# Designing a Minibinder for a Putative Alphaproteobacterial Endonuclease

A small hydrophobic patch surrounded by charges poses a double problem: a binder must cover the nonpolar surface while accommodating acids and bases at its rim. The target here, a putative endonuclease from Alphaproteobacteria, presents such a site. The structures discussed are models, and every effect on binding is a prediction drawn from them, not a measurement.

The target sequence, possibly one domain of the protein, is: MAGYTYIITNRKNGALYTGVTSEMSRRALEHRDGAGSKFAAKYGLYRLVYVEFHDEIDNAILREKRIKKWRRAWKIALIEESNPNWRDLFYELNC

The starting design, a 68-residue minibinder, is: SEEEKEELLSGIEDLYKEQQKDLKELEKQLEKAKGGSSKIRERLKTKIEETKAFMEILENSYKSKKSQ

Modelled complex:
């Protein structure tokens, strides 16, 4: 089954949370409702600034584990490669 | 590699535990929705079933990778 590795934040250059899910739209809504993770809810993280699709969920899981260990600067570079203005990608998931 | 396999198994386990937490919260919400909107209760039931199905997929993936 497919999977998604993603990053959410509270603002440009804000706190970052890396996650993995099988259902990106539902997971993004959970975060926006404060029902995602305790860390994300505590800091109001819900702006979806990075999404990476994988044909196999195992690859998304591995990617998430690796990105979580990255230096902050590397996570920012990853985000800005595809989303330099840190747009909220939530509104693009259904397009 | 064995290192990549262990990393994946750890990741599957972490995601499974996350789903367990979500399931418990959804079940609590469904109990609190007793006597409420039928539409809200059905959405919660659907989310619960989807969460259980995903947990089963994660469990099967874990077993399969561990036996490699």
């Amino acid at each position: 089954m497919a999977g998604y590795t993603y990053i959410i934040t509270n603002r440009k250059n804000g706190a970052l949370y890396t996650g993995v899910t099988s259902e990106m739209s539902r997971r993004a809504l959970e975060h926006r409702d404060g029902a995602g993770s305790k860390f994300a809810a505590k800091y109001g993280l819900y702006r979806l600034v990075y999404v990476e699709f994988h044909d196999e969920i195992d690859n998304a899981i591995l990617r998430e584990k690796r990105i979580k260990k990255w230096r902050r600067a590397w996570k920012i570079a990853l985000i800005e490669e595809s989303n330099p203005n840190w747009r909220d990608l939530f509104y693009e998931l259904n397009c | 590699s064995e290192e990549e396999k262990e990393e994946l198994l750890s990741g599957i386990e972490d995601l499974y535990k996350e789903q367990q937490k979500d399931l418990k919260e959804l079940e609590k919400q469904l109990e609190k929705a007793k006597g409420g909107s039928s539409k809200i209760r059905e959405r919660l039931k659907t989310k619960i079933e989807e969460t259980k199905a995903f947990m089963e997929i994660l469990e099967n993936s874990y077993k399969s990778k561990k036996s490699q």

On the binder's first helix, L8 and L15 meet the patch around target I61, while acidic side chains pair with target R27, K65 and R66. The second helix runs past target M1 and D58. Each trial makes substitutions in the working design, the best binder so far, and is judged against it.

## The first helix and the charged rim

The first trial, E18→L, replaces a glutamate that forms a salt bridge with target R27. The substitution is predicted to be neutral and is not kept. Leucine rests against R27, so nonpolar contact may compensate for the lost ion pair.

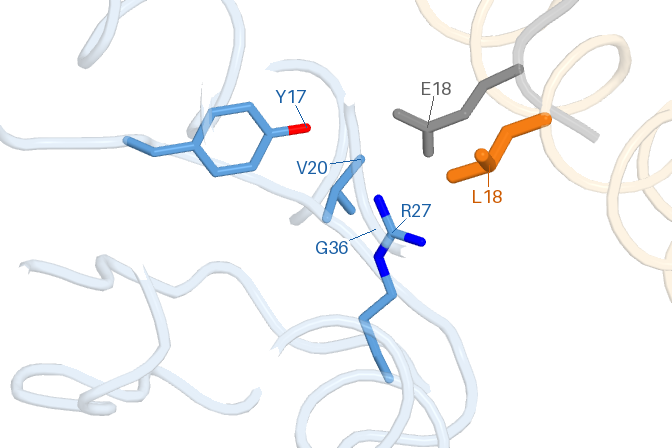
E18→L near target V20 and R27, with the old side chain gray, the new one orange and target residues blue. The close-ups each come from a single predicted structure, whose polar contacts are dashed; only those that persist from model to model count as bonds in the text.

In E4→R/D14→E, binder E4 initially touches target L62 and pairs with R66, while binder D14 pairs with target K65. Predicted binding is weaker, and the variant cannot be placed reliably. Repulsion between arginines is plausible, but neither substitution is tested alone.

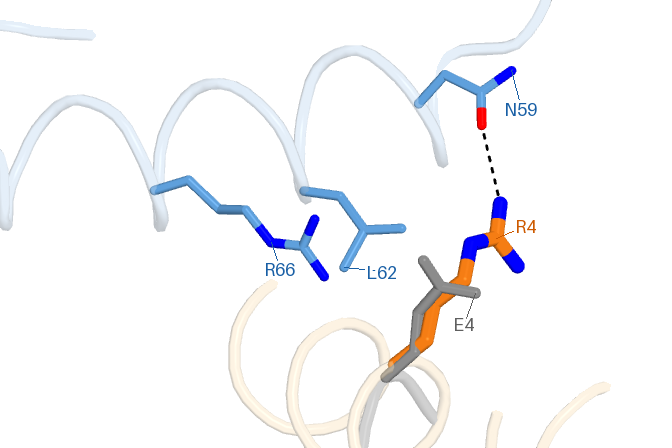
E4→R beside target N59, L62 and R66.

E7→Q/L8→H changes a glutamate that contacts target L62 and R66, and a leucine seated among target D58, I61 and L62. The pair is expected to reduce affinity greatly. No dependable pose emerges; losing a charge, making the patch contact polar, or both could be responsible.

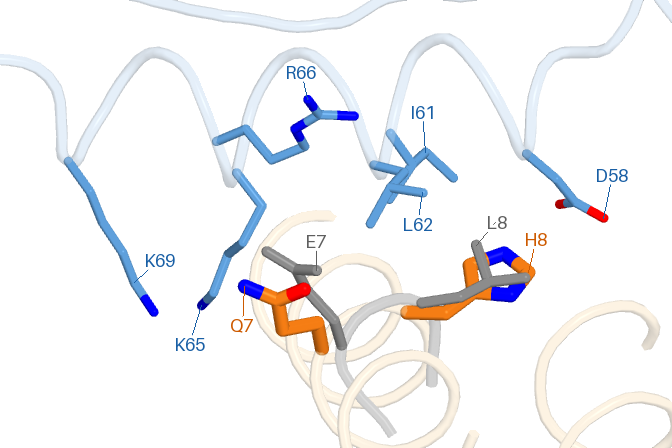
E7→Q/L8→H with target D58, I61, L62 and R66.

D22→H replaces an aspartate lying near another acid, target E30. Predicted binding is stronger, and the variant becomes the working design. Histidine lies against target R26, probably adding contact while relieving repulsion. Elsewhere, binder L15 shifts from target V20 to I57, and binder E7 and S10 lose contact with target L62 and K65, respectively.

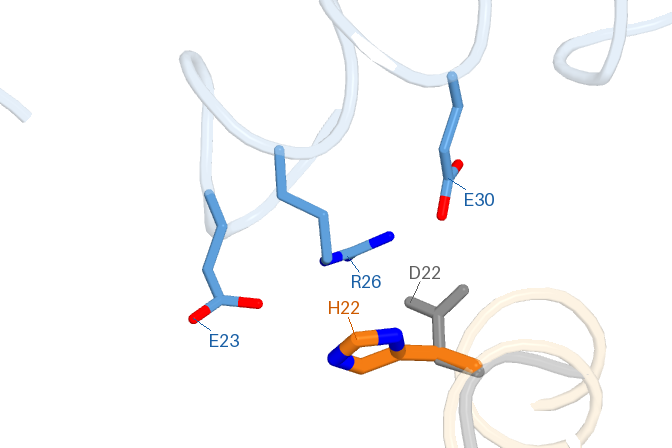
D22→H near target E23, R26 and E30, with the old binder superposed on the new pose.

H22→E exchanges that histidine, resting on target R26, for glutamate. The change is computed to be unfavorable, so histidine stays. An acid again sits near target E30, supporting the repulsion explanation, and the neighboring contacts largely revert to their starting arrangement.

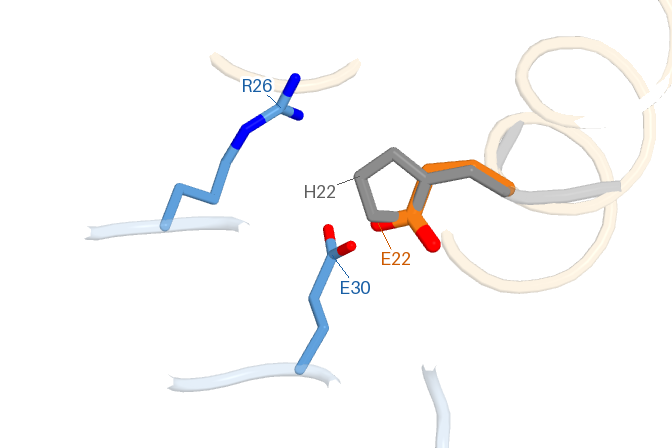
H22→E near target R26 and E30, with the old binder superposed on the new pose.

## The second helix and target D58

I57→T/S61→K alters binder residues that only graze target M1 and D58, respectively. The variant is predicted to bind more tightly, and both substitutions are carried forward. Threonine contacts target M1, while lysine lies along target I57 and D58 and forms a salt bridge with the latter. That bridge is an attractive explanation, although this trial cannot apportion the gain.

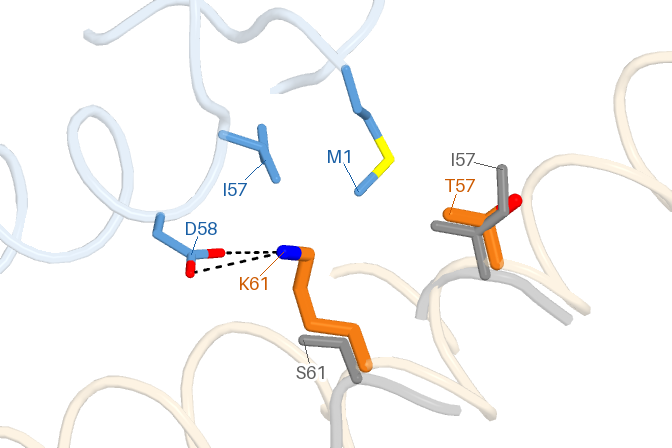
I57→T/S61→K facing target M1, I57 and D58.

K61→L then replaces the lysine spanning target I57 and D58. This is predicted to be deleterious. Leucine still touches D58 but loses the salt bridge and the contact with target I57, suggesting that lysine's charge or reach matters.

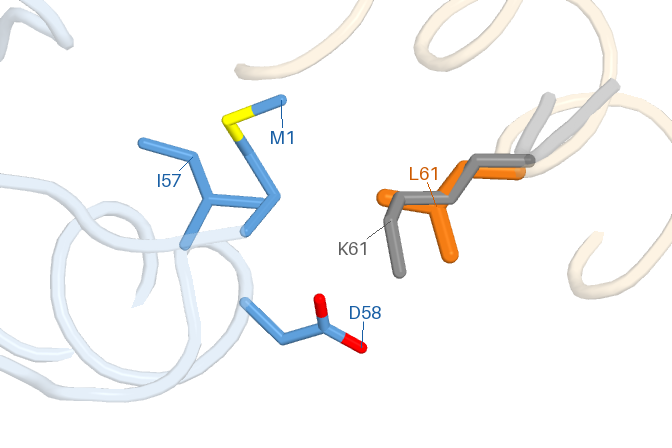
K61→L beside target M1, I57 and D58.

## The hydrophobic patch and its borders

E4→V/K21→L changes a glutamate paired with target R66 and a lysine that brushes target A35. Predicted binding is essentially unchanged, and neither substitution is retained. Valine meets target L62, leucine finds no stable partner, and binder K47 gains a salt bridge with target E23. Gains and losses may cancel.

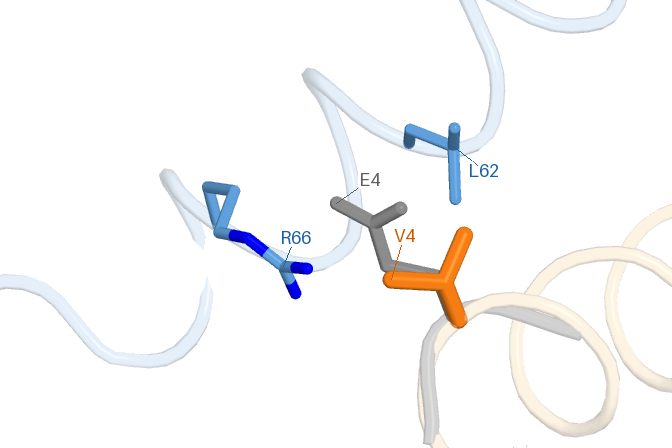
E4→V beside target L62 and R66.

L15→F enlarges a side chain nestled against target I57 and I61. The variant is predicted to bind more weakly. Phenylalanine keeps those contacts and adds target V20 and T21, but binder E3 loses its salt bridge with target K69 amid other rearrangements. The ring may shift the helix, offsetting its broader coverage.

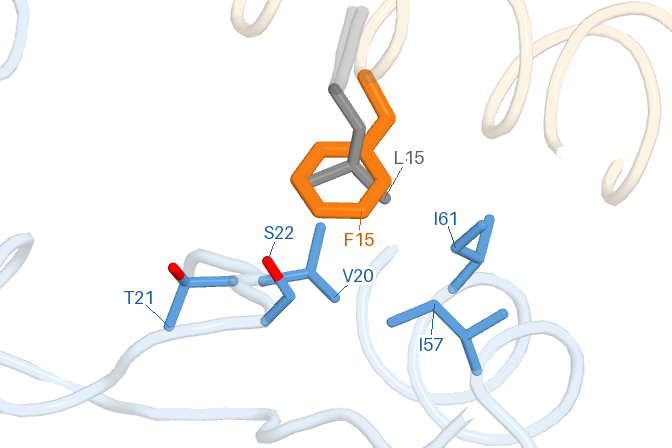
L15→F among target V20, T21, I57 and I61.

In G11→Y/Q19→D, the original glycine lightly touches target I61 and K65, and the glutamine skims target S22 and R26. The combination is computed to be strongly unfavorable and yields no reliable pose. Tyrosine may crowd the interface, though the aspartate could also contribute.

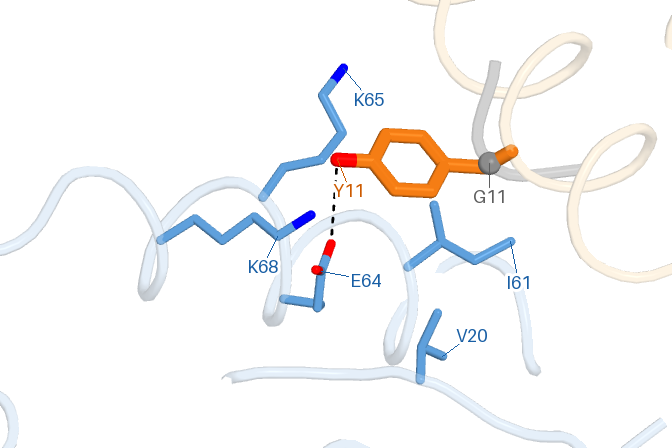
G11→Y near target V20, I61, E64 and K65.

K61→F puts an aromatic ring in place of the lysine contacting target I57 and D58. It is expected to reduce affinity. Phenylalanine touches both residues and target M1 as well, yet cannot form the salt bridge. Together with the leucine result, this points to charge as lysine's likely advantage.

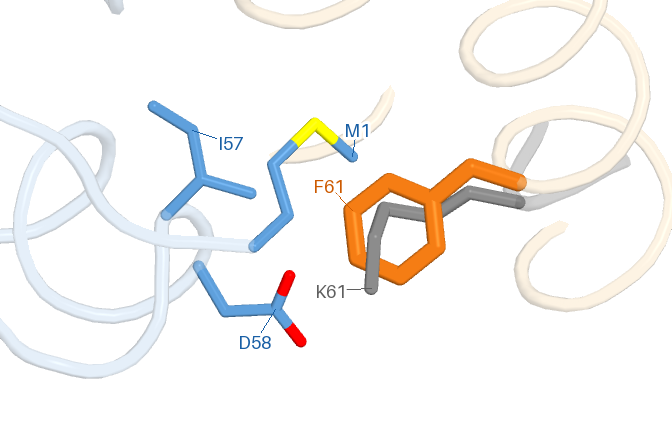
K61→F facing target M1, I57 and D58.

E7→M/E18→F replaces glutamates paired with target R66 and K69, and with target R27, respectively. Predicted binding is weaker. Methionine lies against target L62 and K65, and phenylalanine against R27, apparently without repaying the lost salt bridges. The earlier neutral prediction for E18→L casts suspicion on binder position 7, but phenylalanine may carry its own cost.

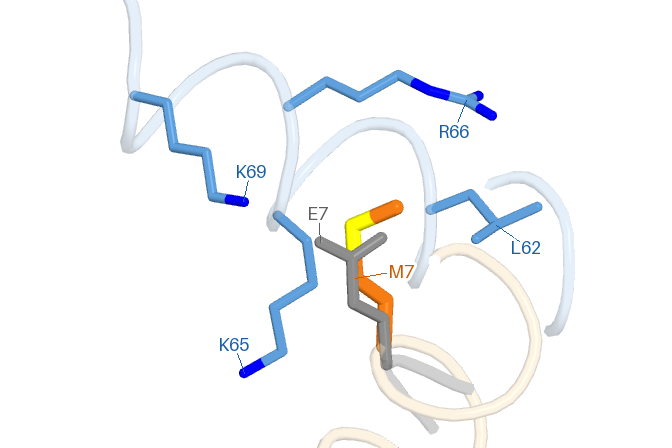
E7→M beside target L62, K65, R66 and K69.

## The target's N-terminus and the opposite edge

F54→L shrinks a second-helix residue that rests on target M1 and S22. The substitution is predicted to be beneficial and enters the working design. Leucine makes only glancing contact with target M1 and E23, which does not explain the gain. The binder may instead settle better overall: its L8 regains target L62, and its Q19 and H22 form hydrogen bonds with target E23 and R26, respectively.

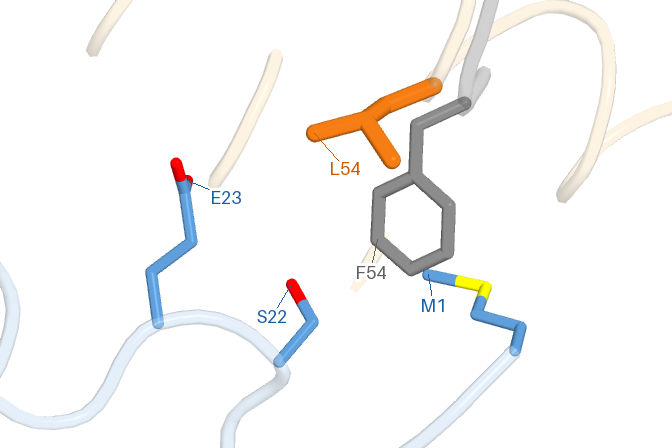
F54→L near target M1, S22 and E23.

E7→Y/L8→D changes the glutamate engaging target K65, R66 and K69, and the leucine against target D58, I61 and L62. Predicted binding is much weaker, with no trustworthy pose. An aspartate would probably be costly to bury, especially beside target D58, but its effect cannot be separated from the tyrosine's.

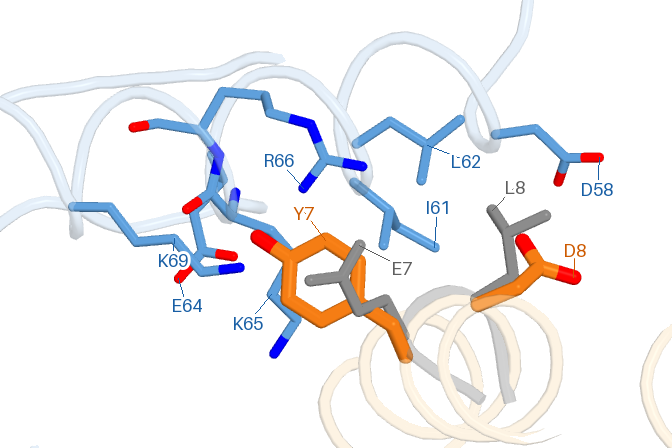
E7→Y/L8→D superposed on the earlier design's pose, near target D58, I61, L62 and R66.

L58→A trims a binder leucine that contacts target M1. The change is predicted to be neutral, and leucine remains. Alanine scarcely reaches M1, but binder T57 regains contact with it, perhaps compensating. The hydrogen bond between binder Q19 and target E23 is among the contacts lost, suggesting that it is dispensable.

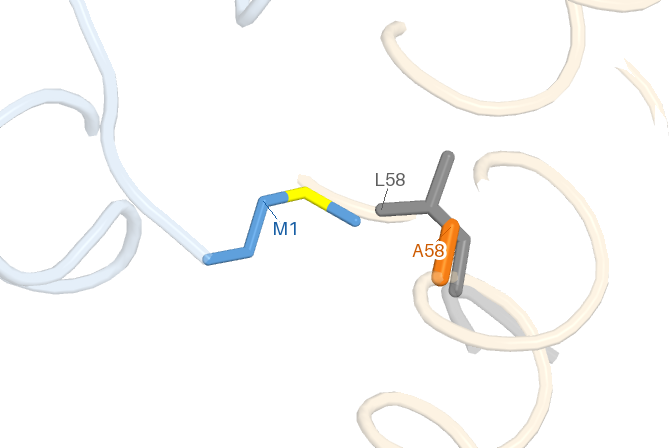
L58→A beside target M1.

## Along the face of the first helix

G11→T adds a branched side chain where the binder just meets target I61 and K65. It is expected to reduce affinity sharply. Threonine touches I61 and hydrogen-bonds to K65, but binder E3 and E4 lose their salt bridges with target K69 and R66. Glycine probably permits a close approach that larger residues obstruct, consistent with the earlier tyrosine variant.

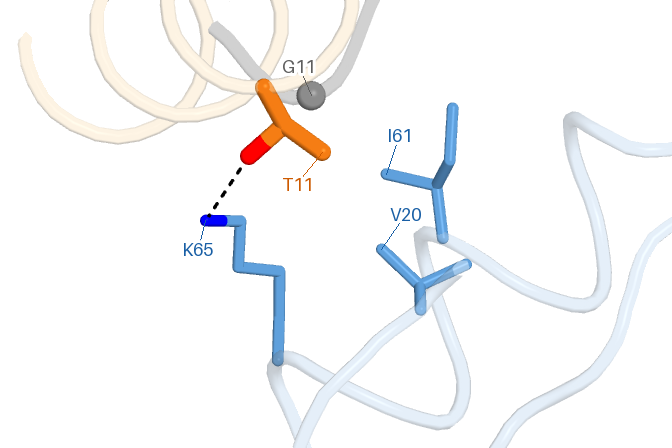
G11→T among target V20, I61 and K65.

H22→D restores the starting residue where histidine now touches and hydrogen-bonds to target R26. The reversion is computed to be unfavorable. Aspartate forms a salt bridge with R26 but again lies near target E30. Repulsion there fits the results for both acids and may outweigh the new pairing, although contacts lost elsewhere could contribute.

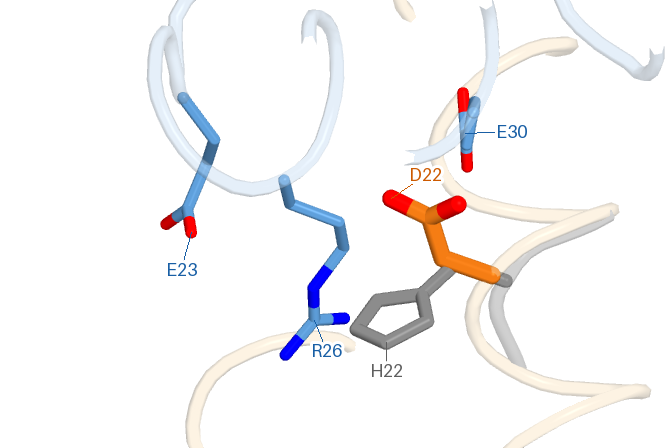
H22→D near target E23, R26 and E30.

E7→D/L15→A shortens both the glutamate paired with target R66 and K69 and the leucine covering target T21, I57 and I61. This variant is predicted to bind more weakly. Aspartate keeps contact with target K65 but forms neither salt bridge, and alanine only brushes target I57. Either loss of reach could be responsible, despite new hydrogen bonds from binder E18 to target S22.

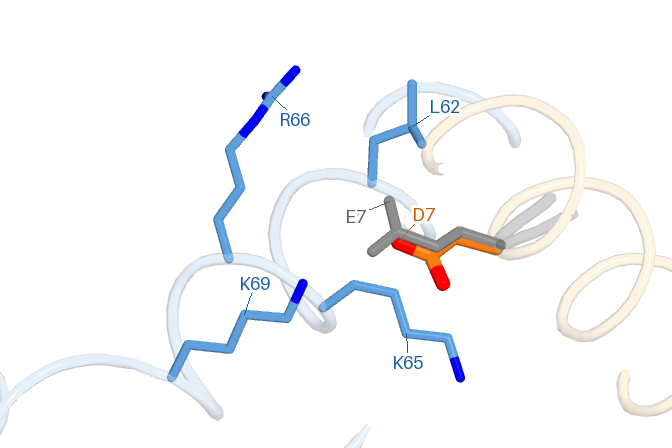
E7→D facing target L62, K65, R66 and K69.

E7→R reverses the charge of the glutamate that lies along target K65 and pairs with R66 and K69. The substitution is predicted to be deleterious. Arginine still touches K65 but brings positive charge near K69, and binder E3 and E4 also lose their salt bridges. The mismatch appears to unsettle the whole acidic cluster.

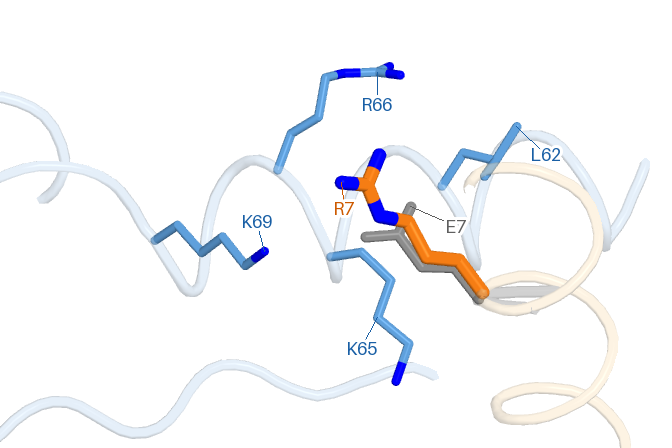
E7→R beside target L62, K65, R66 and K69.

## What the target asks of a binder

The best design carries D22→H/F54→L/I57→T/S61→K. Its predicted binding is much stronger than the starting design's, and its interface is modeled with confidence.

Its sequence is: SEEEKEELLSGIEDLYKEQQKHLKELEKQLEKAKGGSSKIRERLKTKIEETKALMETLENKYKSKKSQ

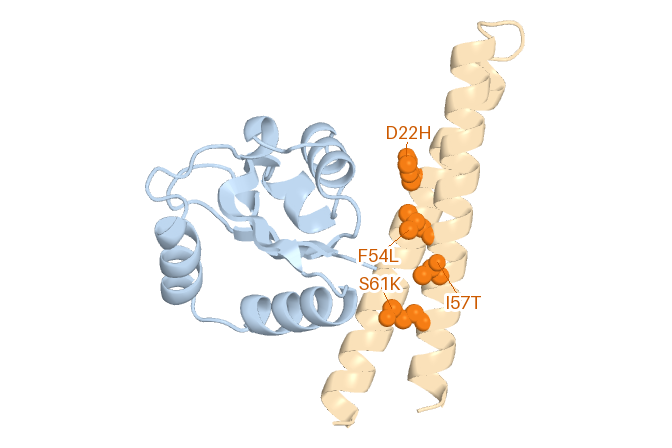
The whole final complex, with the target pale blue, the binder pale orange and side chains differing from the start as orange spheres.

At the center, the predictions favor leucines at binder positions 8 and 15, covering target I57, I61 and L62, with glycine between them at position 11. They disfavor added bulk at 11 and phenylalanine at 15. Polar residues at 8 and alanine at 15 also look costly, though that evidence comes from paired substitutions.

At the rim, the predictions favor binder glutamates at 3, 4 and especially 7, facing target R66 and K69, and lysine at binder 61, where hydrophobic replacements forfeit the salt bridge to target D58. Near target M1, leucine is preferred to phenylalanine at binder 54, while binder positions 4, 18, 21 and 58 tolerate some change. Binder position 22 is best served, among the residues tried, by histidine against target R26. The charges to avoid are those placed near a like charge: a base at binder 7 beside target K69, and an acid at binder 22 beside target E30.